# Side-chain swaps in a minibinder against a DinB family protein

The target is a DinB family protein from Phycisphaerales.

Target sequence: MGGSQRAAGLGDAVRATAPLVLRFFDGFDDSNRTAQPGGLPNHASWVLGHLALTMNRFAERYDGLPLPVRDYLRGNGADGTTEIYDTESVCFGSVPVDDPSKYPTIERGIEVFQAAIDRLAAVVSGLSEAQLAEVQPWGRGAFTAEQLVTRIMFHNGTHAGQIMDLRRALGLGRVIG

Starting binder sequence: MRLSVEEAKEGYRELLRYFERNPGPGVEAVVALIALFEAVRADEDLRNSPDPELRELVREARRVLSRYAPD

Structure prediction before any mutation:
């Protein structure tokens, strides 16, 4: 009943995309993790937390578990630390701040991102055919769960592209190409 | 359509009350909240308004949208 070959394949795909995304964070550390040169819209620490938050928000619809308390607190946009994200500082509509004390380090952000990947893949792998086909609101539209998983992987890639732009602006090496 | 501070607050009060009462909102309610949120952010006077109720309503809207419009 739970899980299907299609669901298992989607879960595998979620896991398969993570190493490339994480490679974009090579070369970021405490000196540059909140840098936004040239007016670029988001910084490295924000992107890690934002992608992980988005994946957790999908997963919680199915496993009913809260955001991991070691990774996120529900603050007011100013309560993040070098160990824990403030959800309001990395969610939809938030504005990244150039203050590394308000965001996890790159190492912690990578841990938070990988935990979100693991949670998402586990949830997705267990979805029934009926759950995969179920339509639900997300942003400006309504999508099946299967469509949303695809959109989330695309969303991860979109923000990896923003990191590619940061790398160029900061003089860091290429990841692809 | 430009909004006054009072119109923005009234719009937020109405929409956020709806989300409080309705844990499974339809797409139209989510779109309406996104539209108001973006309109407030795009308007320099609203974005920079010192009105403490508007600032709190913006935070509440962001929390709701974190669940229904995560990306």
């Amino acid at each position: 009943m739970g899980g299907s070959q299609r669901a298992a394949g989607l879960g595998d795909a979620v896991r398969a995309t993570a190493p490339l995304v994480l490679r974009f964070f090579d070369g970021f550390d405490d000196s540059n993790r909140t840098a936004q040169p040239g007016g670029l819209p988001n910084h490295a620490s924000w992107v890690l937390g934002h992608l992980a938050l988005t994946m957790n928000r999908f997963a919680e619809r199915y496993d009913g578990l809260p955001l991991p308390v070691r990774d996120y607190l529900r603050g007011n946009g100013a309560d993040g630390t070098t160990e824990i994200y403030d959800t309001e500082s990395v969610c939809f509509g938030s504005v990244p701040v150039d203050d590394p004390s308000k965001y996890p380090t790159i190492e912690r952000g990578i841990e938070v991102f990988q935990a979100a990947i693991d949670r998402l893949a586990a949830v997705v792998s267990g979805l029934s055919e009926a759950q995969l086909a179920e339509v639900q609101p997300w942003g400006r539209g309504a999508f099946t769960a299967e469509q949303l998983v695809t959109r989330i992987m695309f969303h991860n890639g979109t923000h990896a592209g923003q990191i590619m732009d940061l790398r160029r602006a900061l003089g860091l090496g290429r990841v692809i190409g | 359509m430009r909004l006054s501070v009072e119109e923005a607050k009234e719009g937020y009060r109405e929409l956020l009350r709806y989300f409080e009462r309705n844990p499974g909102p339809g797409v139209e309610a989510v779109v309406a909240l996104i539209a108001l949120f973006e309109a407030v952010r795009a308007d320099e006077d609203l974005r920079n308004s010192p009105d403490p109720e508007l600032r709190e309503l913006v935070r509440e809207a962001r929390r709701v949208l974190s669940r229904y419009a995560p990306d």

All structures and binding effects described here are computed predictions, and none has been measured.

## 1. L65->F + R67->L

Both positions lie in binder helix 4. L65 rests against target F92, while R67 forms a salt bridge with target E60, makes a backbone hydrogen bond to target R61 and sits near the like-charged target R57.

The variant ranks far worse than the starting design, which remains the running best. No reliable bound structure emerges. Phenylalanine may be too bulky beside F92, or losing the salt bridge may be costly, but the two effects cannot be separated.

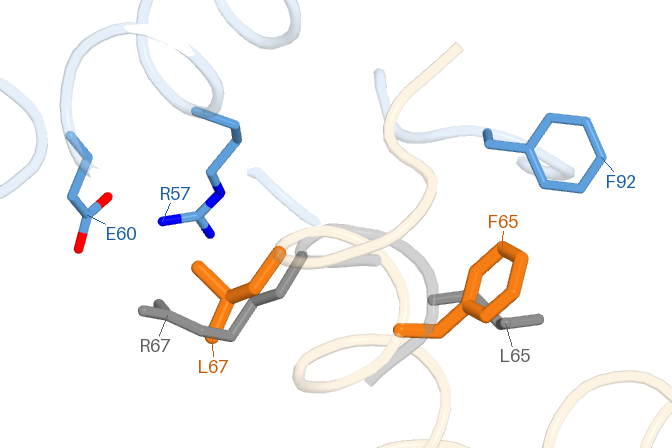
L65->F and R67->L beside target R57, E60 and F92, with old side chains in gray, new ones in orange and target residues in blue. Here and below, any dashes link polar atoms that lie close in one sampled model; only those that persist from model to model count as bonds in the text.

## 2. V30->I + S66->D

V30, in binder helix 2, touches target G139. S66, in helix 4, hydrogen-bonds to target R57.

Predicted affinity is higher, and both swaps enter the running best. I30 keeps G139 and also reaches target P137, while D66 forms a salt bridge with R57 and contacts target C91. An extra carbon plausibly fills space, and a carboxylate complements arginine, though either swap could account for the gain.

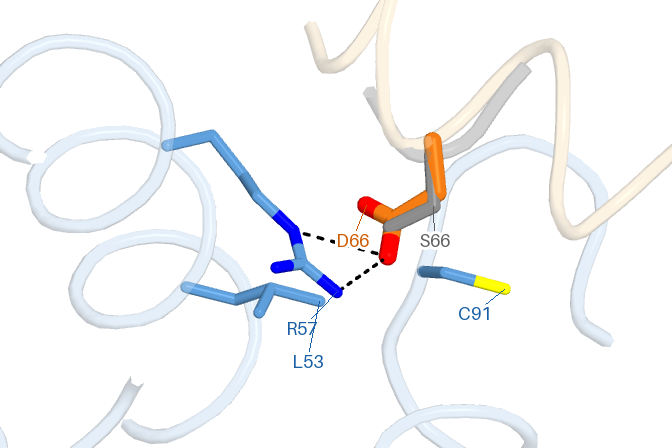
S66->D with target L53, R57 and C91.

## 3. D71->W

D71 ends the binder's C-terminal loop. It hydrogen-bonds to target W138, lies against that ring and target H155, and pairs with target R151.

This swap is predicted to weaken binding greatly and is dropped. W71 touches H155 and target T54 and makes a backbone hydrogen bond with target F92, but the W138 and R151 interactions disappear. Binder V27, R63 and D66 also lose contacts. The site probably prefers a small acid, whose charge pairing an indole cannot replace.

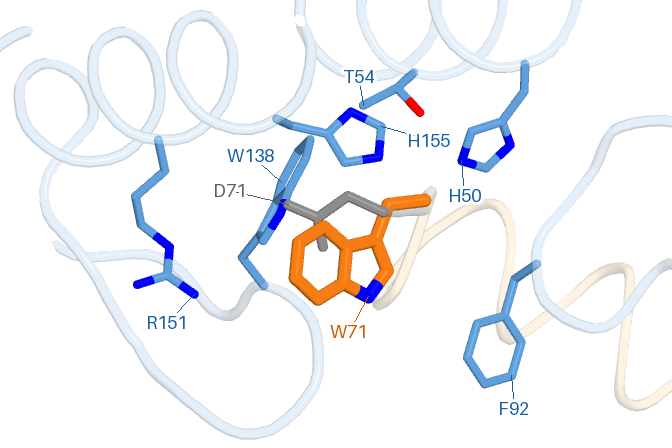
D71->W among target H50, T54, F92, W138, R151 and H155.

## 4. R41->M + D71->W

R41, in binder helix 2, touches target G93 and hydrogen-bonds to its backbone. Binder D71 engages target W138, R151 and H155.

The calculation strongly disfavors the pair, so neither is kept. M41 finds no lasting partner, and W71 lies against W138 and H155 without a salt bridge. Binder F37 also leaves G93, and binder R63 leaves target E88. Methionine cannot donate arginine's hydrogen bond, but since D71->W is very costly alone, the share due to R41->M is unclear.

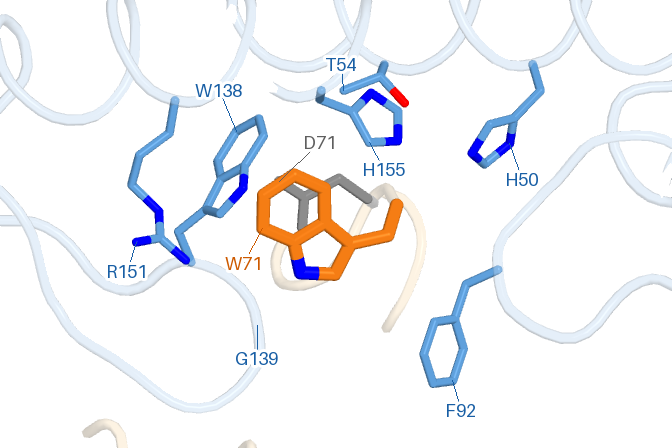
D71->W with nearby target residues, including W138, R151 and H155.

## 5. R63->T

In binder helix 4, R63 lies against target E88 and forms a salt bridge with it, close to the positive target R74.

Predicted affinity is much lower, and R63 stays. T63 only grazes R74. Binder D66 picks up a salt bridge with R74 and binder A69 meets target G139, but binder F37 loses target F92 and G93, and binder V27 loses target P137. The E88 pairing seems to help seat the whole binder, outweighing any repulsion from R74.

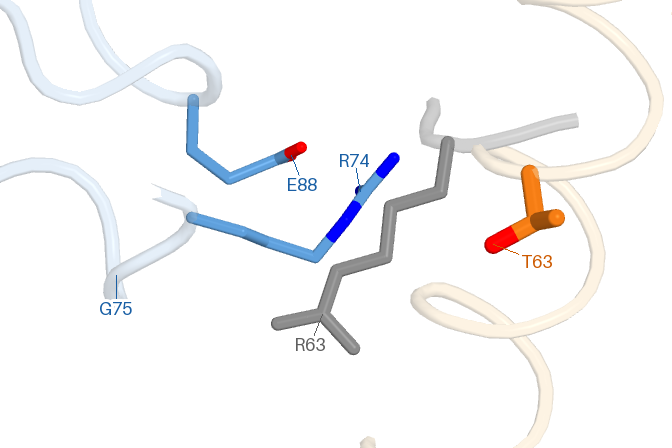
R63->T near target R74, G75 and E88.

## 6. A35->D + D71->W

A35, in binder helix 2, has no consistent contact with the target. The terminal D71 interacts with target W138, R151 and H155.

This variant ranks worse than the running best and is set aside. D35 forms a salt bridge with target R140. W71 rests against W138, R151 and H155 and makes a backbone hydrogen bond to target H50, while binder P70 loses its packing against target T54. The drop is smaller than with D71->W alone, perhaps because of the new salt bridge or the differently seated tryptophan.

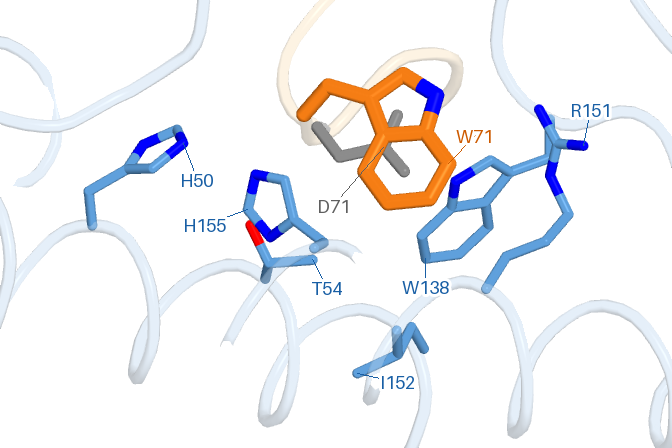
D71->W amid target H50, T54, W138, R151, I152 and H155.

## 7. E38->Y + R63->T

E38 links binder helix 2 to target R140 through a salt bridge, and R63 does the same between helix 4 and target E88.

Together the swaps are predicted to impair binding severely, and both are discarded. The binder cannot be placed with confidence. Removing a charge pair from each helix may leave too little to orient it, although R63->T is already damaging alone and the effect of E38->Y is not isolated.

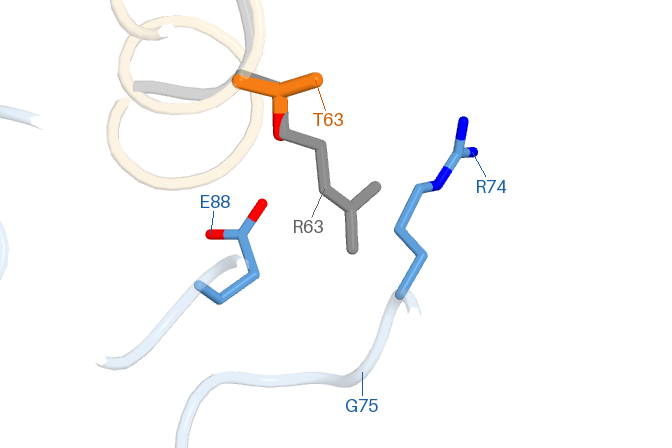
R63->T overlaid on the earlier design's pose, with target R74, G75 and E88.

## 8. Y68->W + D71->W

Y68, in binder helix 4, makes a backbone-to-backbone hydrogen bond with target G139. Binder D71 pairs with target R151 beside target W138 and H155.

The combination is disfavored by the calculation, leaving the running best unchanged. W68 preserves the backbone bond, W71 contacts W138, R151 and H155, and binder P70 no longer rests on target T54. The missing terminal salt bridge is a likely cost. The decline is milder than for D71->W alone, so W68 may partly compensate.

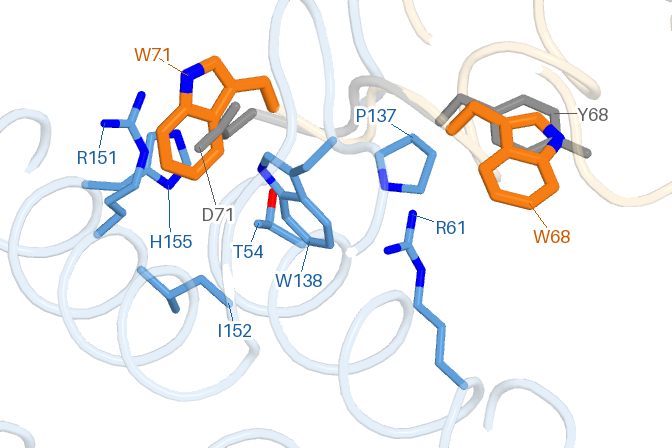
Y68->W and D71->W with target residues including R61, P137, W138, R151 and H155.

## 9. R62->A + P70->H

R62, in binder helix 4, pairs with target E88 and touches target C91. P70, in the terminal loop, nestles against target T54, R57 and W138, with a backbone hydrogen bond to T54.

The variant ranks far worse and is not carried forward. A62 has no stable contact, and H70 keeps proline's neighbors but lacks the hydrogen bond. Binder D71 trades W138 for contact with target F92 and a backbone hydrogen bond to target H155. Proline's rigidity may position the tail, but the lost arginine could matter as much.

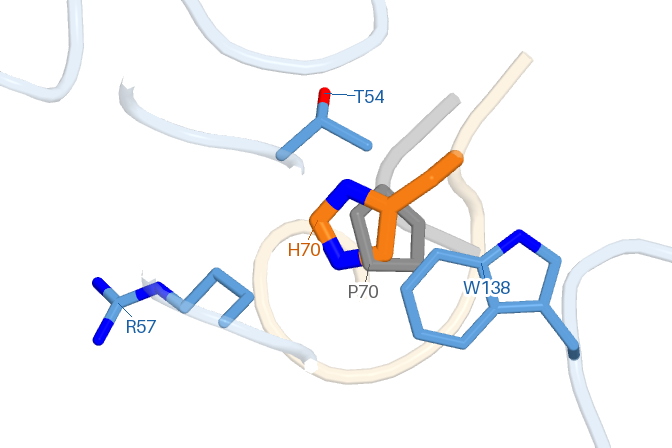
P70->H against target T54, R57 and W138.

## 10. D66->K

D66, in binder helix 4, forms a salt bridge with target R57 and touches target C91.

Reversing the charge is predicted to weaken binding sharply, so aspartate is retained. The calculation yields no trustworthy arrangement of the complex. The simplest inference is that a long, positive lysine is repelled by R57.

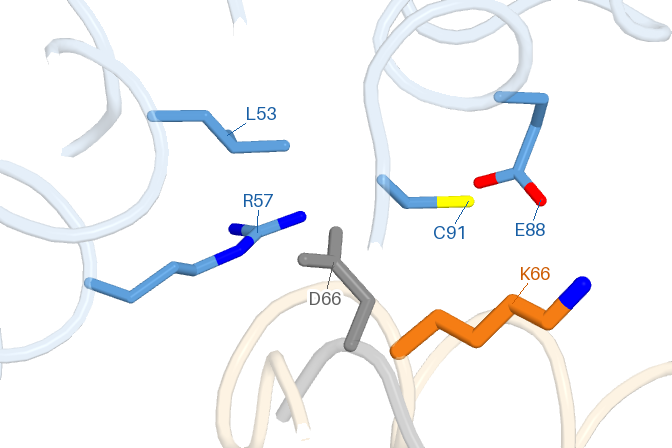
D66->K with target L53, R57, E88 and C91.

## 11. N48->D + D66->S

N48, in binder helix 3, makes no persistent target contact. Binder D66, the partner of target R57 and C91, returns here to its starting serine.

Predicted affinity is essentially unchanged, and the running best stands. D48 remains unengaged, S66 hydrogen-bonds to R57, and binder R41 loses its hydrogen bond to target G93. Position 66 apparently accepts either serine or aspartate. That hints that V30->I contributed to the gain in variant 2, though N48->D clouds the comparison.

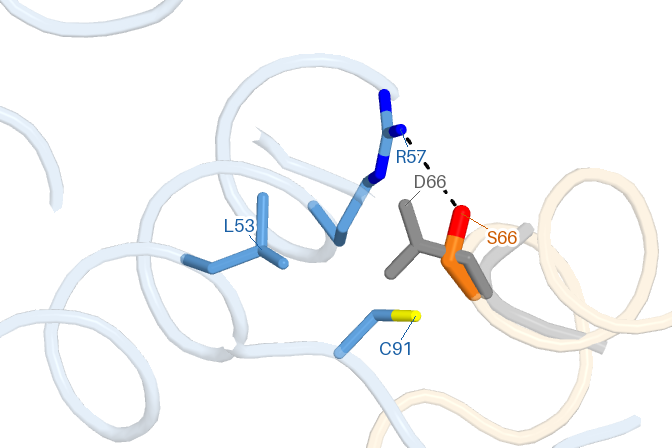
D66->S beside target L53, R57 and C91.

## 12. Y68->W

Y68, in binder helix 4, holds the target only through its backbone hydrogen bond with target G139.

On its own, this swap is predicted to strengthen binding, and it joins the running best. W68 keeps that bond and now lies against target R61 and P137, although binder R63 loses some packing against target E88. The larger indole probably reaches proline and arginine surfaces that tyrosine leaves uncovered, and both are good partners for an aromatic face.

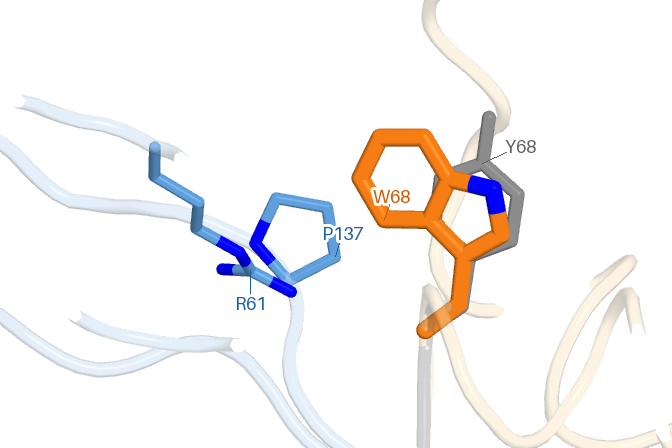
Y68->W with target R61 and P137.

## 13. V64->T

V64 belongs to binder helix 4 but has no regular partner on the target.

The variant ranks about level with the running best, and valine stays. T64 does not engage the target either. Threonine is close to valine in shape, so its added hydroxyl presumably matters little to the interface.

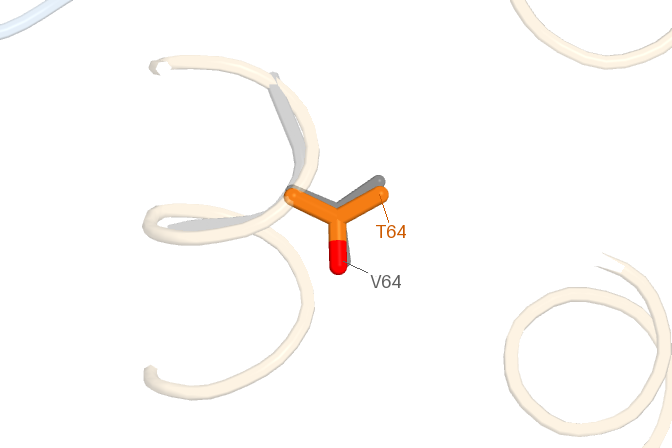
V64->T, with no target residue near enough to be drawn.

## 14. A35->D

Binder A35, in helix 2, makes no sustained contact with the target.

Predicted affinity falls steeply, and alanine is kept. No dependable complex is obtained, so contacts cannot explain the result. The salt bridge to target R140 seen in variant 6, where binder positions 68 and 71 differed, is evidently a poor guide to this background.

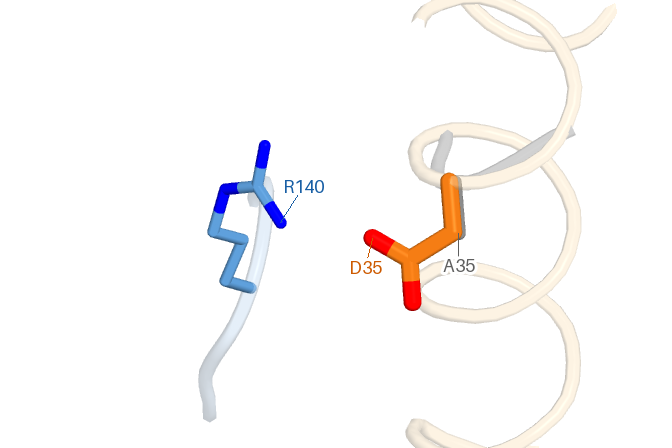
A35->D superimposed on the earlier design's pose, beside target R140.

## 15. W68->N

W68, in binder helix 4, covers target R61 and P137 and shares a backbone hydrogen bond with target G139.

Asparagine is heavily disfavored by the calculation, so tryptophan remains. N68 retains only the backbone bond. Binder I30 also loses G139 and binder D71 no longer rests on target W138, while binder R63 gains a hydrogen bond to the backbone of target G75. With tryptophan also ahead of tyrosine, a broad aromatic surface appears to be what counts here.

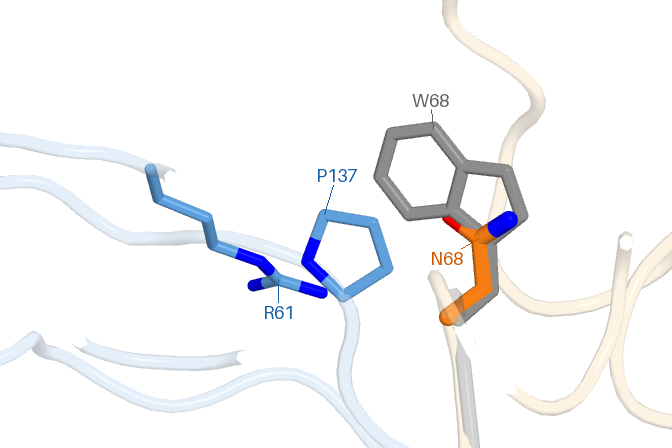
W68->N next to target R61 and P137.

## The best design and what the target wants

The overall best is variant 12, carrying V30->I + S66->D + Y68->W. It ranks far better than the starting design, and its interface is predicted with confidence.

Final binder sequence: MRLSVEEAKEGYRELLRYFERNPGPGVEAIVALIALFEAVRADEDLRNSPDPELRELVREARRVLDRWAPD

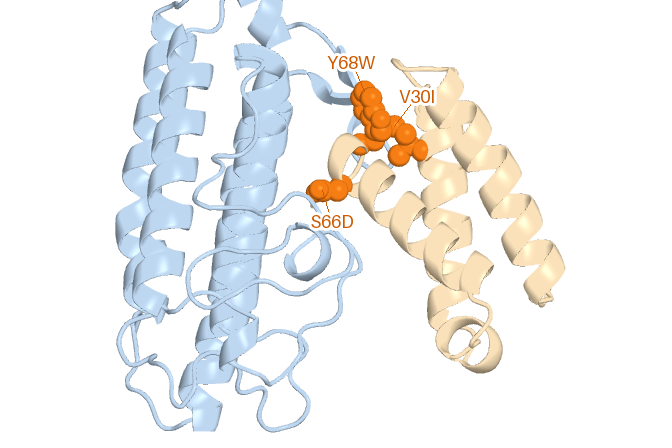
The whole final complex, with the target in pale blue, the binder in pale orange and side chains that differ from the start as orange spheres.

The predictions favor a binder that combines matched charges with a well-placed aromatic. Single swaps support arginine at 63 for target E88, aspartate at 71 for target R151 and W138, and tryptophan at 68 against target R61 and P137. Position 66, facing target R57, suits aspartate or serine.

In the modelled complex, nonpolar binder residues V27, I30, V31 and I34 cover the target stretch from P137 to A142, and binder F37 and L65 meet target F92. Binder E38 pairs with target R140, and binder R59 with target E88. Keeping binder E38, R41, R62, L65, R67 and P70 is consistent with the predictions, though each was changed only alongside another swap.

The calculations disfavor lysine at 66, threonine at 63, asparagine at 68, tryptophan at 71 and, in the final background, aspartate at 35. Added bulk is predicted to help where it extends packing and preserves existing bonds, as at 68, and to hurt where it displaces a charge pair, as at 71.